# Minibinder mutations against GrdX

The binder covers a patch of the Dethiosulfovibrio GrdX protein where a helical surface meets neighboring loops. The patch mixes aromatic and aliphatic side chains with acidic and basic ones, and the 63-residue minibinder faces it with two helices and their connecting loop.

Target sequence: MIVVTNNEKTRDSLPMAQWVDGTALDVLDEVESMLRTGYGLVSAPLSANNRLNRSPYRSIILGKQGTWSGDDLELVDKARAFLKSQRIVQDSSADVDYRWIDADLAKTAWDEGMKLGLQRRDPKGAPHE

Starting binder: SAATRREIAGYIDKLERFLSRLADFLEAGGSDDAPFSEDEYEAIIAHLMERIATLIEEELADQ

Predicted structure:
């Protein structure tokens, strides 16, 4: 599993991250790109569809499923359209809290995905990229 | 376990802080200058409550 994130707190708190130096929309663009190479959403709809509508942060967890799914791409398209309709908060005293809650949501989803994802991946932790 | 109880206490502290902020937000009439919308406050509070409930269930199951 890997987390695609623009949140430094998430990146630093989880063992495998794809860093996105950009906006929440840039995170969704990176997620779409990775889905097209064979990743799948670990639990849909995770950070991409939470009710933290104005948060500048997104952390989205992917697992390598062997095949991509049109349903996963549709979820990302819906999340992108929703984010474009929102006014993202910038330069706010709430920024620390947005970072914290985004990272905590990601950690929660990561822990659940590990319970499910490891059961379907390499049995011994064999090397993969 | 002691680690689980500390984690529960941390989530309870966060919940108290966000509930206080929500109370202030509602008293002020939902100002556009608030750091979070009512919907965002509700989502954060719901997550914290769910985490607390899950951790309590895990702690009770360990007994």
């Amino acid at each position: 599993m890997i987390v695609v994130t623009n949140n430094e707190k998430t990146r630093d708190s989880l063992p495998m991250a794809q860093w996105v130096d950009g906006t929440a929309l840039d995170v969704l663009d990176e997620v779409e790109s990775m889905l097209r190479t064979g990743y799948g959403l670990v639990s849909a709809p995770l950070s991409a569809n939470n009710r933290l509508n104005r948060s500048p942060y997104r952390s989205i967890i992917l697992g390598k499923q062997g095949t991509w799914s049109g349903d996963d791409l549709e979820l990302v398209d819906k999340a992108r359209a929703f984010l474009k309709s929102q006014r993202i908060v910038q330069d706010s005293s709430a920024d620390v809290d947005y970072r914290w809650i985004d990272a905590d949501l990601a950690k929660t989803a990561w822990d659940e995905g590990m319970k499910l994802g490891l059961q379907r991946r390499d049995p011994k932790g064999a090397p993969h990229e | 376990s002691a680690a689980t109880r500390r984690e529960i206490a941390g989530y309870i502290d966060k919940l108290e802080r966000f509930l206080s902020r929500l109370a202030d937000f509602l008293e002020a009439g939902g100002s556009d200058d608030a750091p979070f919308s009512e919907d965002e406050y509700e989502a954060i509070i719901a997550h914290l409550m769910e985490r607390i409930a899950t951790l309590i269930e895990e702690e009770l199951a360990d007994q």

All structures and binding outcomes here are computed predictions, not laboratory measurements. Each round mutates the reference, meaning the best binder so far, which is replaced only when a variant does better.

## Round 1: Y41F and A46D

Q: Where does the Y41F, A46D variant land relative to the reference?

A: Above it in predicted binding, so both mutations carry forward. On helix 2, A46 makes no steady contact, whereas D46 forms a salt bridge with target R51. Position 41 stays off the interface. The new charge pair plausibly helps, although the mutations are not separated and binder E40 loses its salt bridge to target R54.

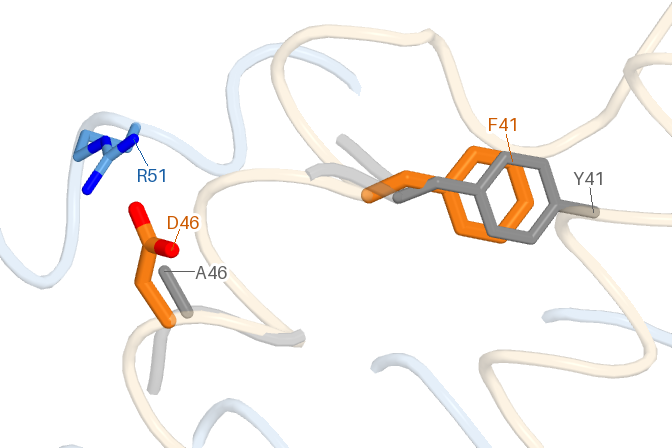
A46D and Y41F near target R51, with old side chains in gray, new ones in orange and target residues in blue. Only one of the repeated predictions is pictured each time, with dashes for its possible hydrogen bonds; the text counts only contacts that most of the models share.

## Round 2: E40F and A43E

Q: Do E40F and A43E make the binder–target association less stable?

A: Yes, it is predicted to be less stable. Helix 2's E40 hydrogen-bonds to target Y98 and the backbone of target N53 and R54. Phenylalanine still lies against target L52 and Y98 but cannot supply those bonds, a likely cost. Position 43 trades contact with target R51 for a hydrogen bond to target N49.

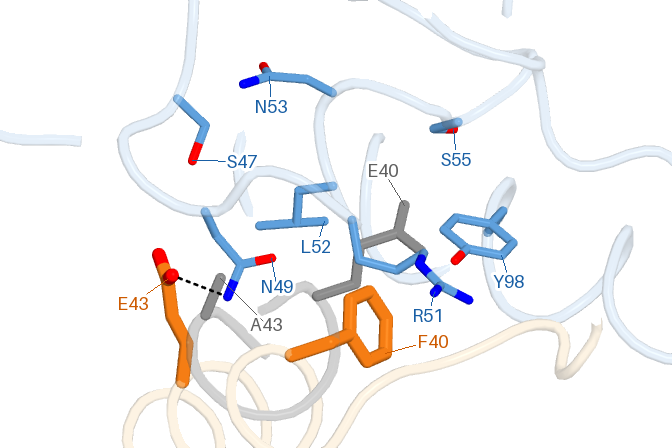
E40F and A43E with target N49, R51, L52 and Y98.

## Round 3: K14Y and L48D

Q: Are K14Y and L48D expected to improve, impair or maintain binding?

A: They likely impair it severely, leaving no reliable model of the complex. In the reference, K14 on helix 1 and L48 on helix 2 both rest against target W100. Aspartate puts a charge where hydrocarbon meets the ring, which is probably costly, though the bulky tyrosine may contribute.

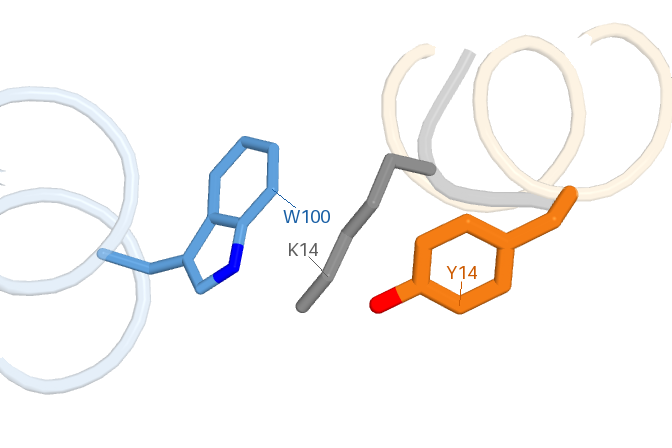
K14Y, overlaid on the reference pose, beside target W100.

## Round 4: K14R, F18N, E42K and L48F

Q: Do K14R, F18N, E42K and L48F compromise recognition of the target?

A: Yes, predicted recognition suffers. R14 adds a salt bridge to target D97, and F48 spreads across target D97, W100 and I101. However, N18 exchanges phenylalanine's packing against target D97 and W100 for a hydrogen bond to D97, and binder R17 loses its bridge to that aspartate. Position 42 still only grazes target R51. The new contacts apparently fail to offset the losses.

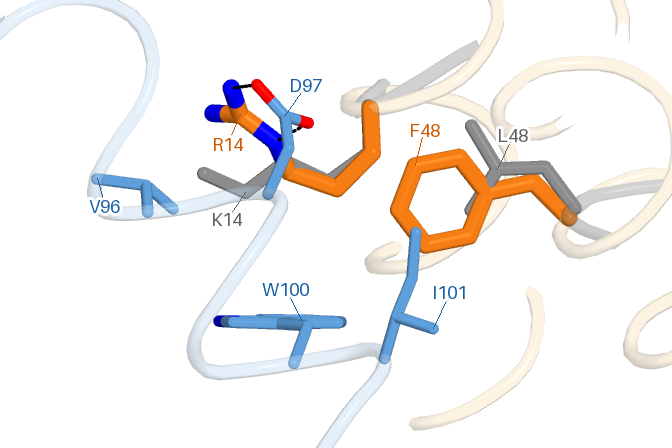
K14R and L48F with target V96, D97, W100 and I101, the old binder overlaid on the new pose.

## Round 5: R21E, I44V, R51Y and E58I

Q: Will R21E, I44V, R51Y and E58I let the binder engage the target more strongly?

A: No, predicted engagement is far weaker, and the binder's placement becomes uncertain. The mutations remove the partners for two salt bridges, binder R21 to target D97 and binder E58 to target K115. They also shorten I44, which touches target L52 and I101, and replace binder R51 beside target T108. No single culprit can be identified.

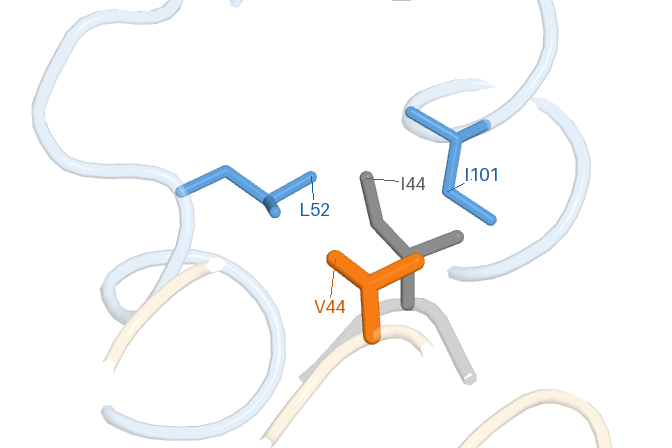
I44V, overlaid on the reference pose, with target L52 and I101.

## Round 6: D32Q and H47E

Q: Where does the D32Q, H47E variant stand against the reference?

A: Far below it in predicted binding, without a trustworthy pose. Helix 2's H47 hydrogen-bonds to target D104 and lies against target L105 and T108, while loop residue D32 only skims the target. A glutamate facing the acidic D104 is the likelier problem.

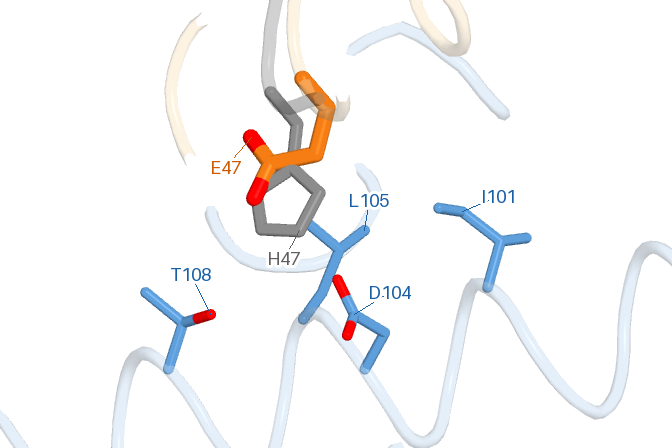
H47E with target I101, D104, L105 and T108.

## Round 7: R17E, F18M, D39E and I44W

Q: Do R17E, F18M, D39E and I44W destabilize the association?

A: Yes, modelled stability falls. On helix 1, R17E turns a salt bridge with target D97 into a meeting of like charges, and M18 loses phenylalanine's contacts with target D97 and W100. W44 touches more of the target than isoleucine does, while E39 remains marginal. The helix 1 losses may outweigh any benefit from added bulk.

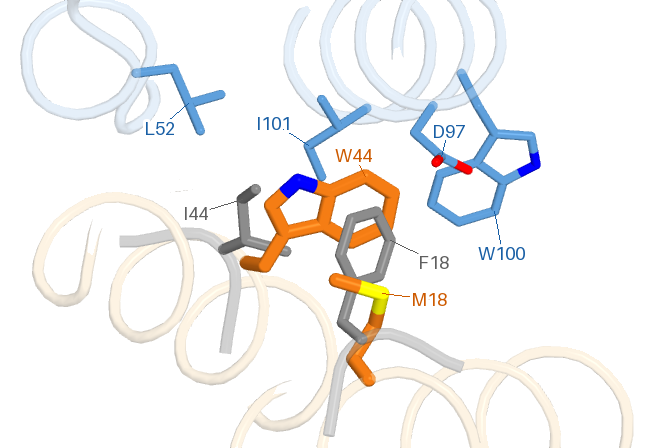
I44W and F18M with target L52, D97, W100 and I101.

## Round 8: R17K and E40F

Q: Should R17K and E40F improve, impair or maintain binding?

A: They are predicted to impair it greatly, and no dependable pose emerges. Lysine keeps the positive charge that binder R17 offers target D97, while F40 again removes glutamate's hydrogen bonding. Suspicion falls on E40F, though it is not tested alone.

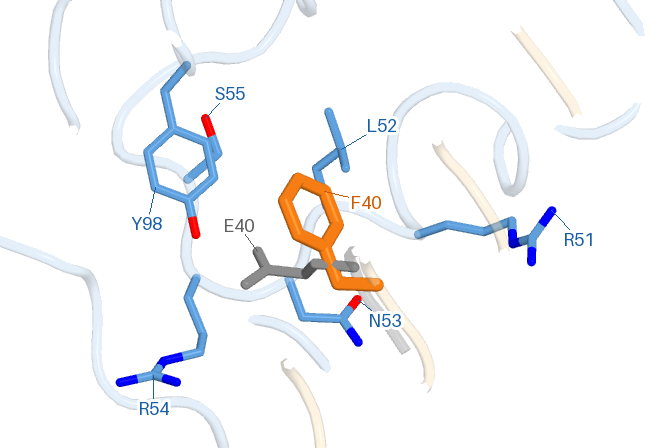
E40F, overlaid on the reference pose, with target L52, N53, R54 and Y98.

## Round 9: D32R, A34R, E40M and L48M

Q: Do D32R, A34R, E40M and L48M compromise target recognition?

A: Yes, badly, in a prediction that cannot place the binder with confidence. Two arginines enter a binder loop that runs near target R54, inviting repulsion. M40 lacks glutamate's hydrogen-bonding oxygens, and M48 puts a more flexible chain where leucine meets target W100. Any of these could contribute.

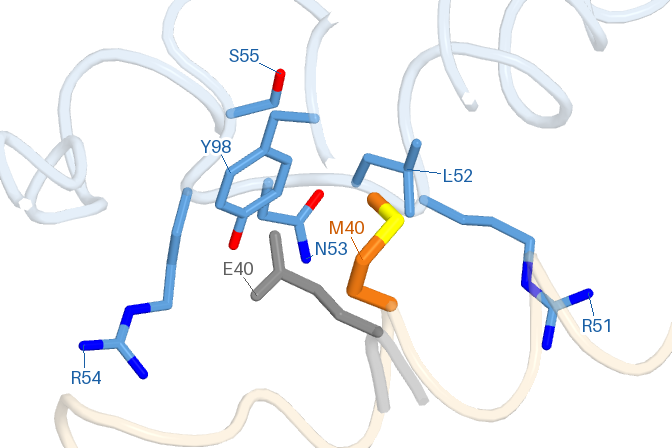
E40M, overlaid on the reference pose, with target L52, N53, R54 and Y98.

## Round 10: T54V and D62E

Q: Will T54V and D62E strengthen engagement?

A: No, predicted engagement weakens. Neither helix 2 position contacts the target steadily, before or after. Binder Y11 and F18 lose their packing against target W100, but the contacts do not explain how these mutations would cause that.

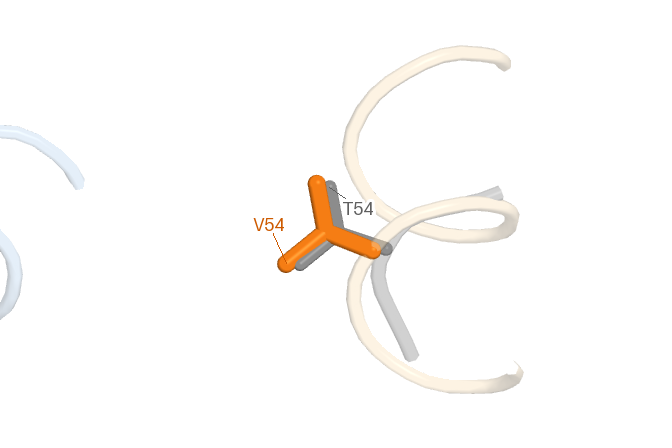
T54V, with no target residue close enough to be drawn.

## Round 11: K14E and E40R

Q: Where does the K14E, E40R variant land relative to the reference?

A: Far below it in predicted binding, with its position on the target unresolved. Both charge reversals look unsuitable: E14 brings an acid toward the target's W100 and acidic D97, and R40 brings a base toward target R51 and R54.

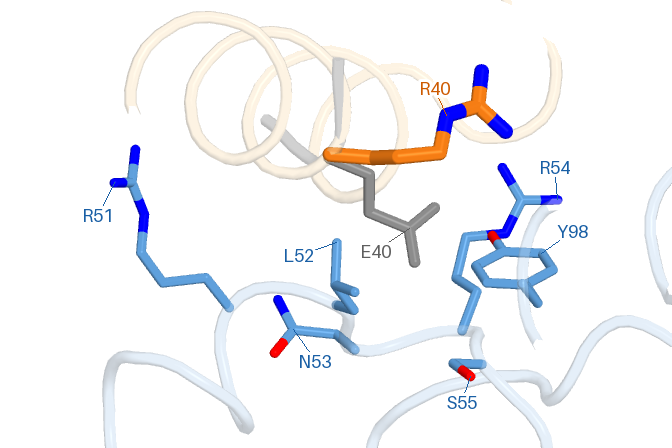
E40R, overlaid on the reference pose, with target R51, R54 and Y98.

## Round 12: E40M and I44L

Q: Do E40M and I44L make the association less stable?

A: Yes, computed stability drops sharply, and the binder shifts. Both positions lose target L52, with M40 now against target D97 and Y98, and L44 against target W100 and I101. Position 40's hydrogen bonds vanish, and binder R17 and F18 leave target D97. Glutamate may help hold the binder in register.

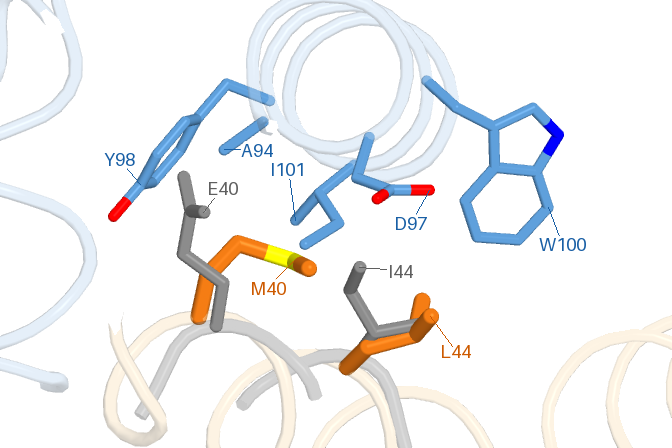
E40M and I44L with target D97, Y98, W100 and I101, the old binder overlaid on the new pose.

## Round 13: Y11N and P35V

Q: Are Y11N and P35V likely to improve, impair or maintain binding?

A: They likely impair it greatly, yielding no credible pose. Helix 1's Y11 covers target W100 and hydrogen-bonds to target D104, and asparagine is probably too short to do both. Valine also removes the loop's rigid proline, which sits against target A94.

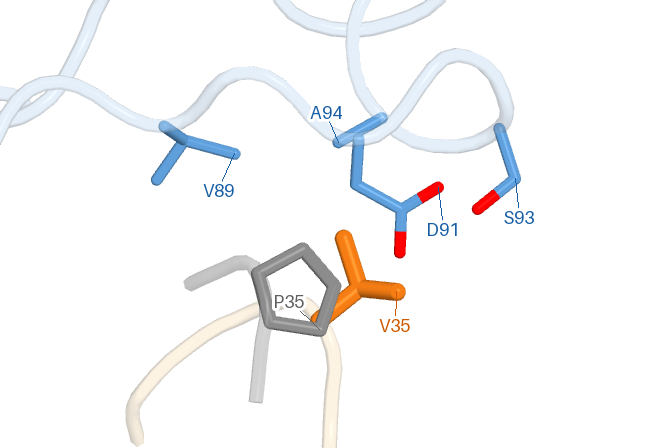
P35V with target V89, D91, S93 and A94.

## Round 14: P35G and H47L

Q: Do P35G and H47L compromise recognition?

A: Yes, modelled recognition declines. The flexible G35 loses contact with target A94, and its backbone bonds to target R54 instead of Y98. L47 cannot hydrogen-bond to target D104 and only brushes the surface. Binder E40 and R51 gain salt bridges to target R54 and D104 respectively, apparently without making up the difference.

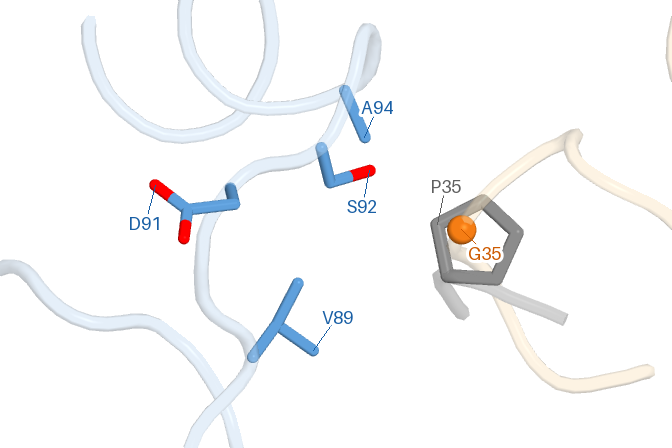
P35G with target V89, D91, S92 and A94.

## Round 15: F36L and E59Y

Q: Will F36L and E59Y let the binder engage more strongly?

A: Yes, predicted engagement strengthens, and both join the reference. In the loop, leucine keeps phenylalanine's contacts with target A94, D97 and Y98, while position 59 stays clear of the target. Binder E40 regains its bridge to target R54, A43 reaches target L52, and H47 reaches target I101. Helix 1 loses some contact with target D97 and W100. The smaller leucine may let helix 2 settle better, though it is not tested alone.

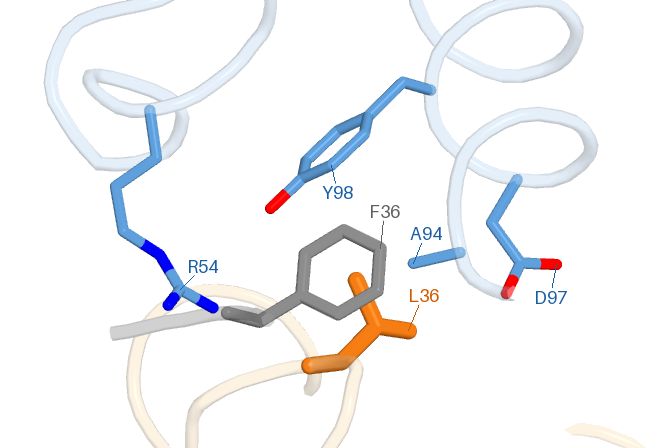
F36L with target R54, A94, D97 and Y98.

## Round 16: A2P, E16K, L22F and L48I

Q: Where does the A2P, E16K, L22F, L48I variant stand against the reference?

A: Above it in predicted binding, so all four carry forward. The three helix 1 positions make no steady target contact, and I48 meets target W100 as leucine does. Binder Y11 regains that ring, while binder E42 loses a salt bridge to target R51. The contacts do not reveal which mutation helps.

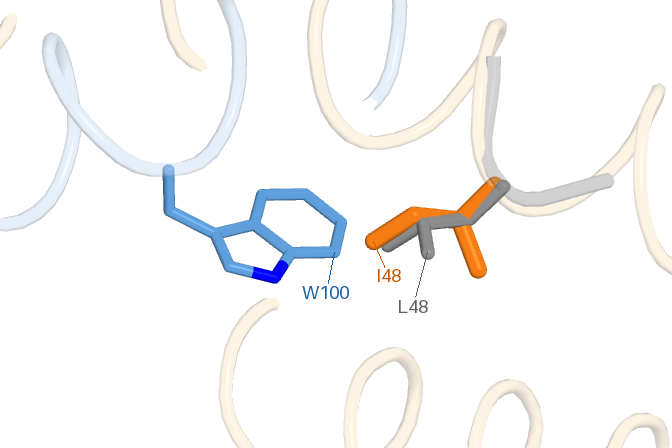
L48I beside target W100.

## Round 17: T4L and T54V

Q: Do T4L and T54V destabilize the association?

A: No, predicted stability is about the same, and the reference stays. Neither position holds a target contact before or after. This hints that D62E matters more than T54V in round 10, although the backgrounds differ.

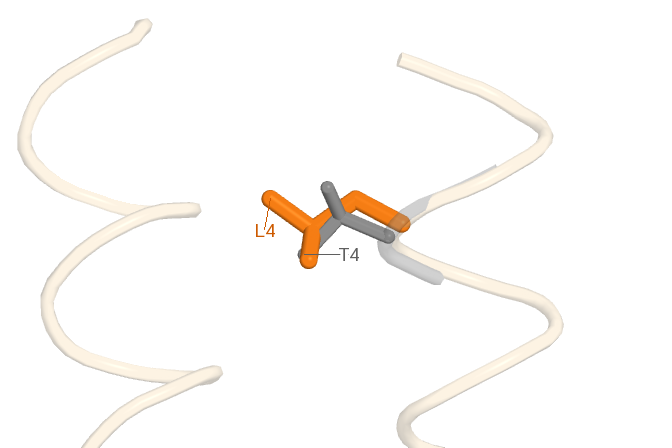
T4L, with no target residue close enough to be drawn.

## Round 18: E40K and E42K

Q: Should E40K and E42K improve, impair or maintain binding?

A: They are expected to impair it severely. K40 finds the backbone of target R51 but gives up target L52 and Y98, and the salt bridge with target R54 becomes a like-charge encounter. K42 remains at the fringe of target R51. Added positive charge probably suits this arginine-bearing loop poorly.

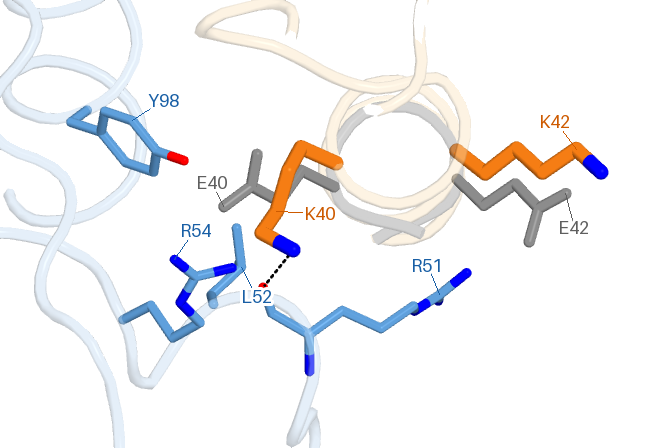
E40K and E42K with target R51, L52, R54 and Y98.

## Round 19: S37D, E40K, E42M and R51H

Q: Do S37D, E40K, E42M and R51H compromise recognition?

A: Yes, predicted recognition deteriorates greatly, with no convincing pose. Binder S37 and E42 have only glancing contacts, and binder R51 leans on target T108. E40K again reverses the charge facing target R54, making it the leading suspect.

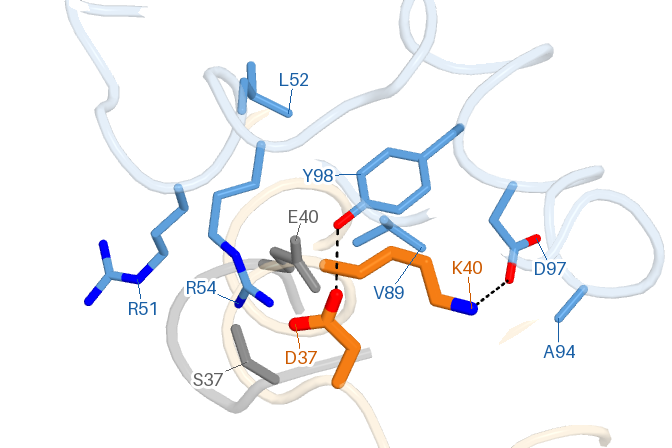
E40K and S37D, overlaid on the reference pose, with target R51, L52, R54 and Y98.

## The resulting design

The best design comes from round 16 and carries A2P, E16K, L22F, F36L, Y41F, A46D, L48I and E59Y. Its predicted binding is far better than the starting binder's, and its interface is modelled with confidence.

Final binder: SPATRREIAGYIDKLKRFLSRFADFLEAGGSDDAPLSEDEFEAIIDHIMERIATLIEEYLADQ

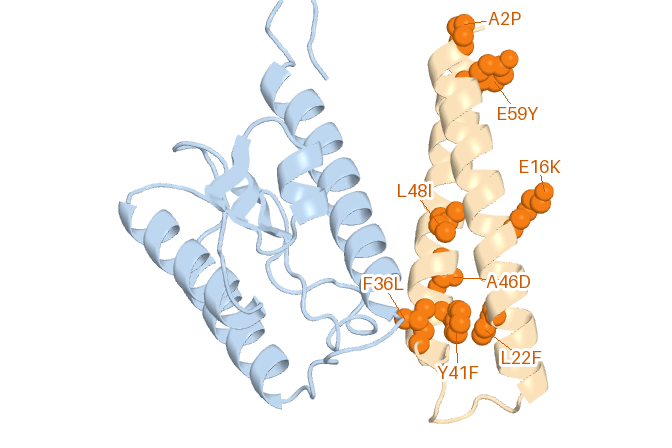
The whole final complex, with the target in pale blue, the binder in pale orange and side chains that differ from the start as orange spheres.

## What GrdX wants from a binder

Because mutations come in groups, these preferences are inferences. The predictions favor acids facing the target's R51 and R54 loop. Binder E40 has the strongest support: it pairs with target R54 and hydrogen-bonds to target Y98, and every variant replacing it fares worse. Binder D46 complements target R51.

Around target W100 and I101, the predictions favor nonpolar packing from Y11's ring, K14's hydrocarbon chain and isoleucines at binder positions 44 and 48. Target D104 suits hydrogen-bond donors such as binder Y11 and H47, and target D97 suits binder R21's charge and F18's packing. In the binder loop, proline at 35 and leucine at 36 cover target A94, while binder R51 and E58 extend the interface to target T108 and K115.

The predictions disfavor acids near target D97, W100 or D104, added bases near the target's arginines, and nonpolar replacements for binder E40 or H47. Variants with larger aromatics at binder 44 or 48 gain contacts yet fare worse, so a side chain's fit appears to matter more than its reach.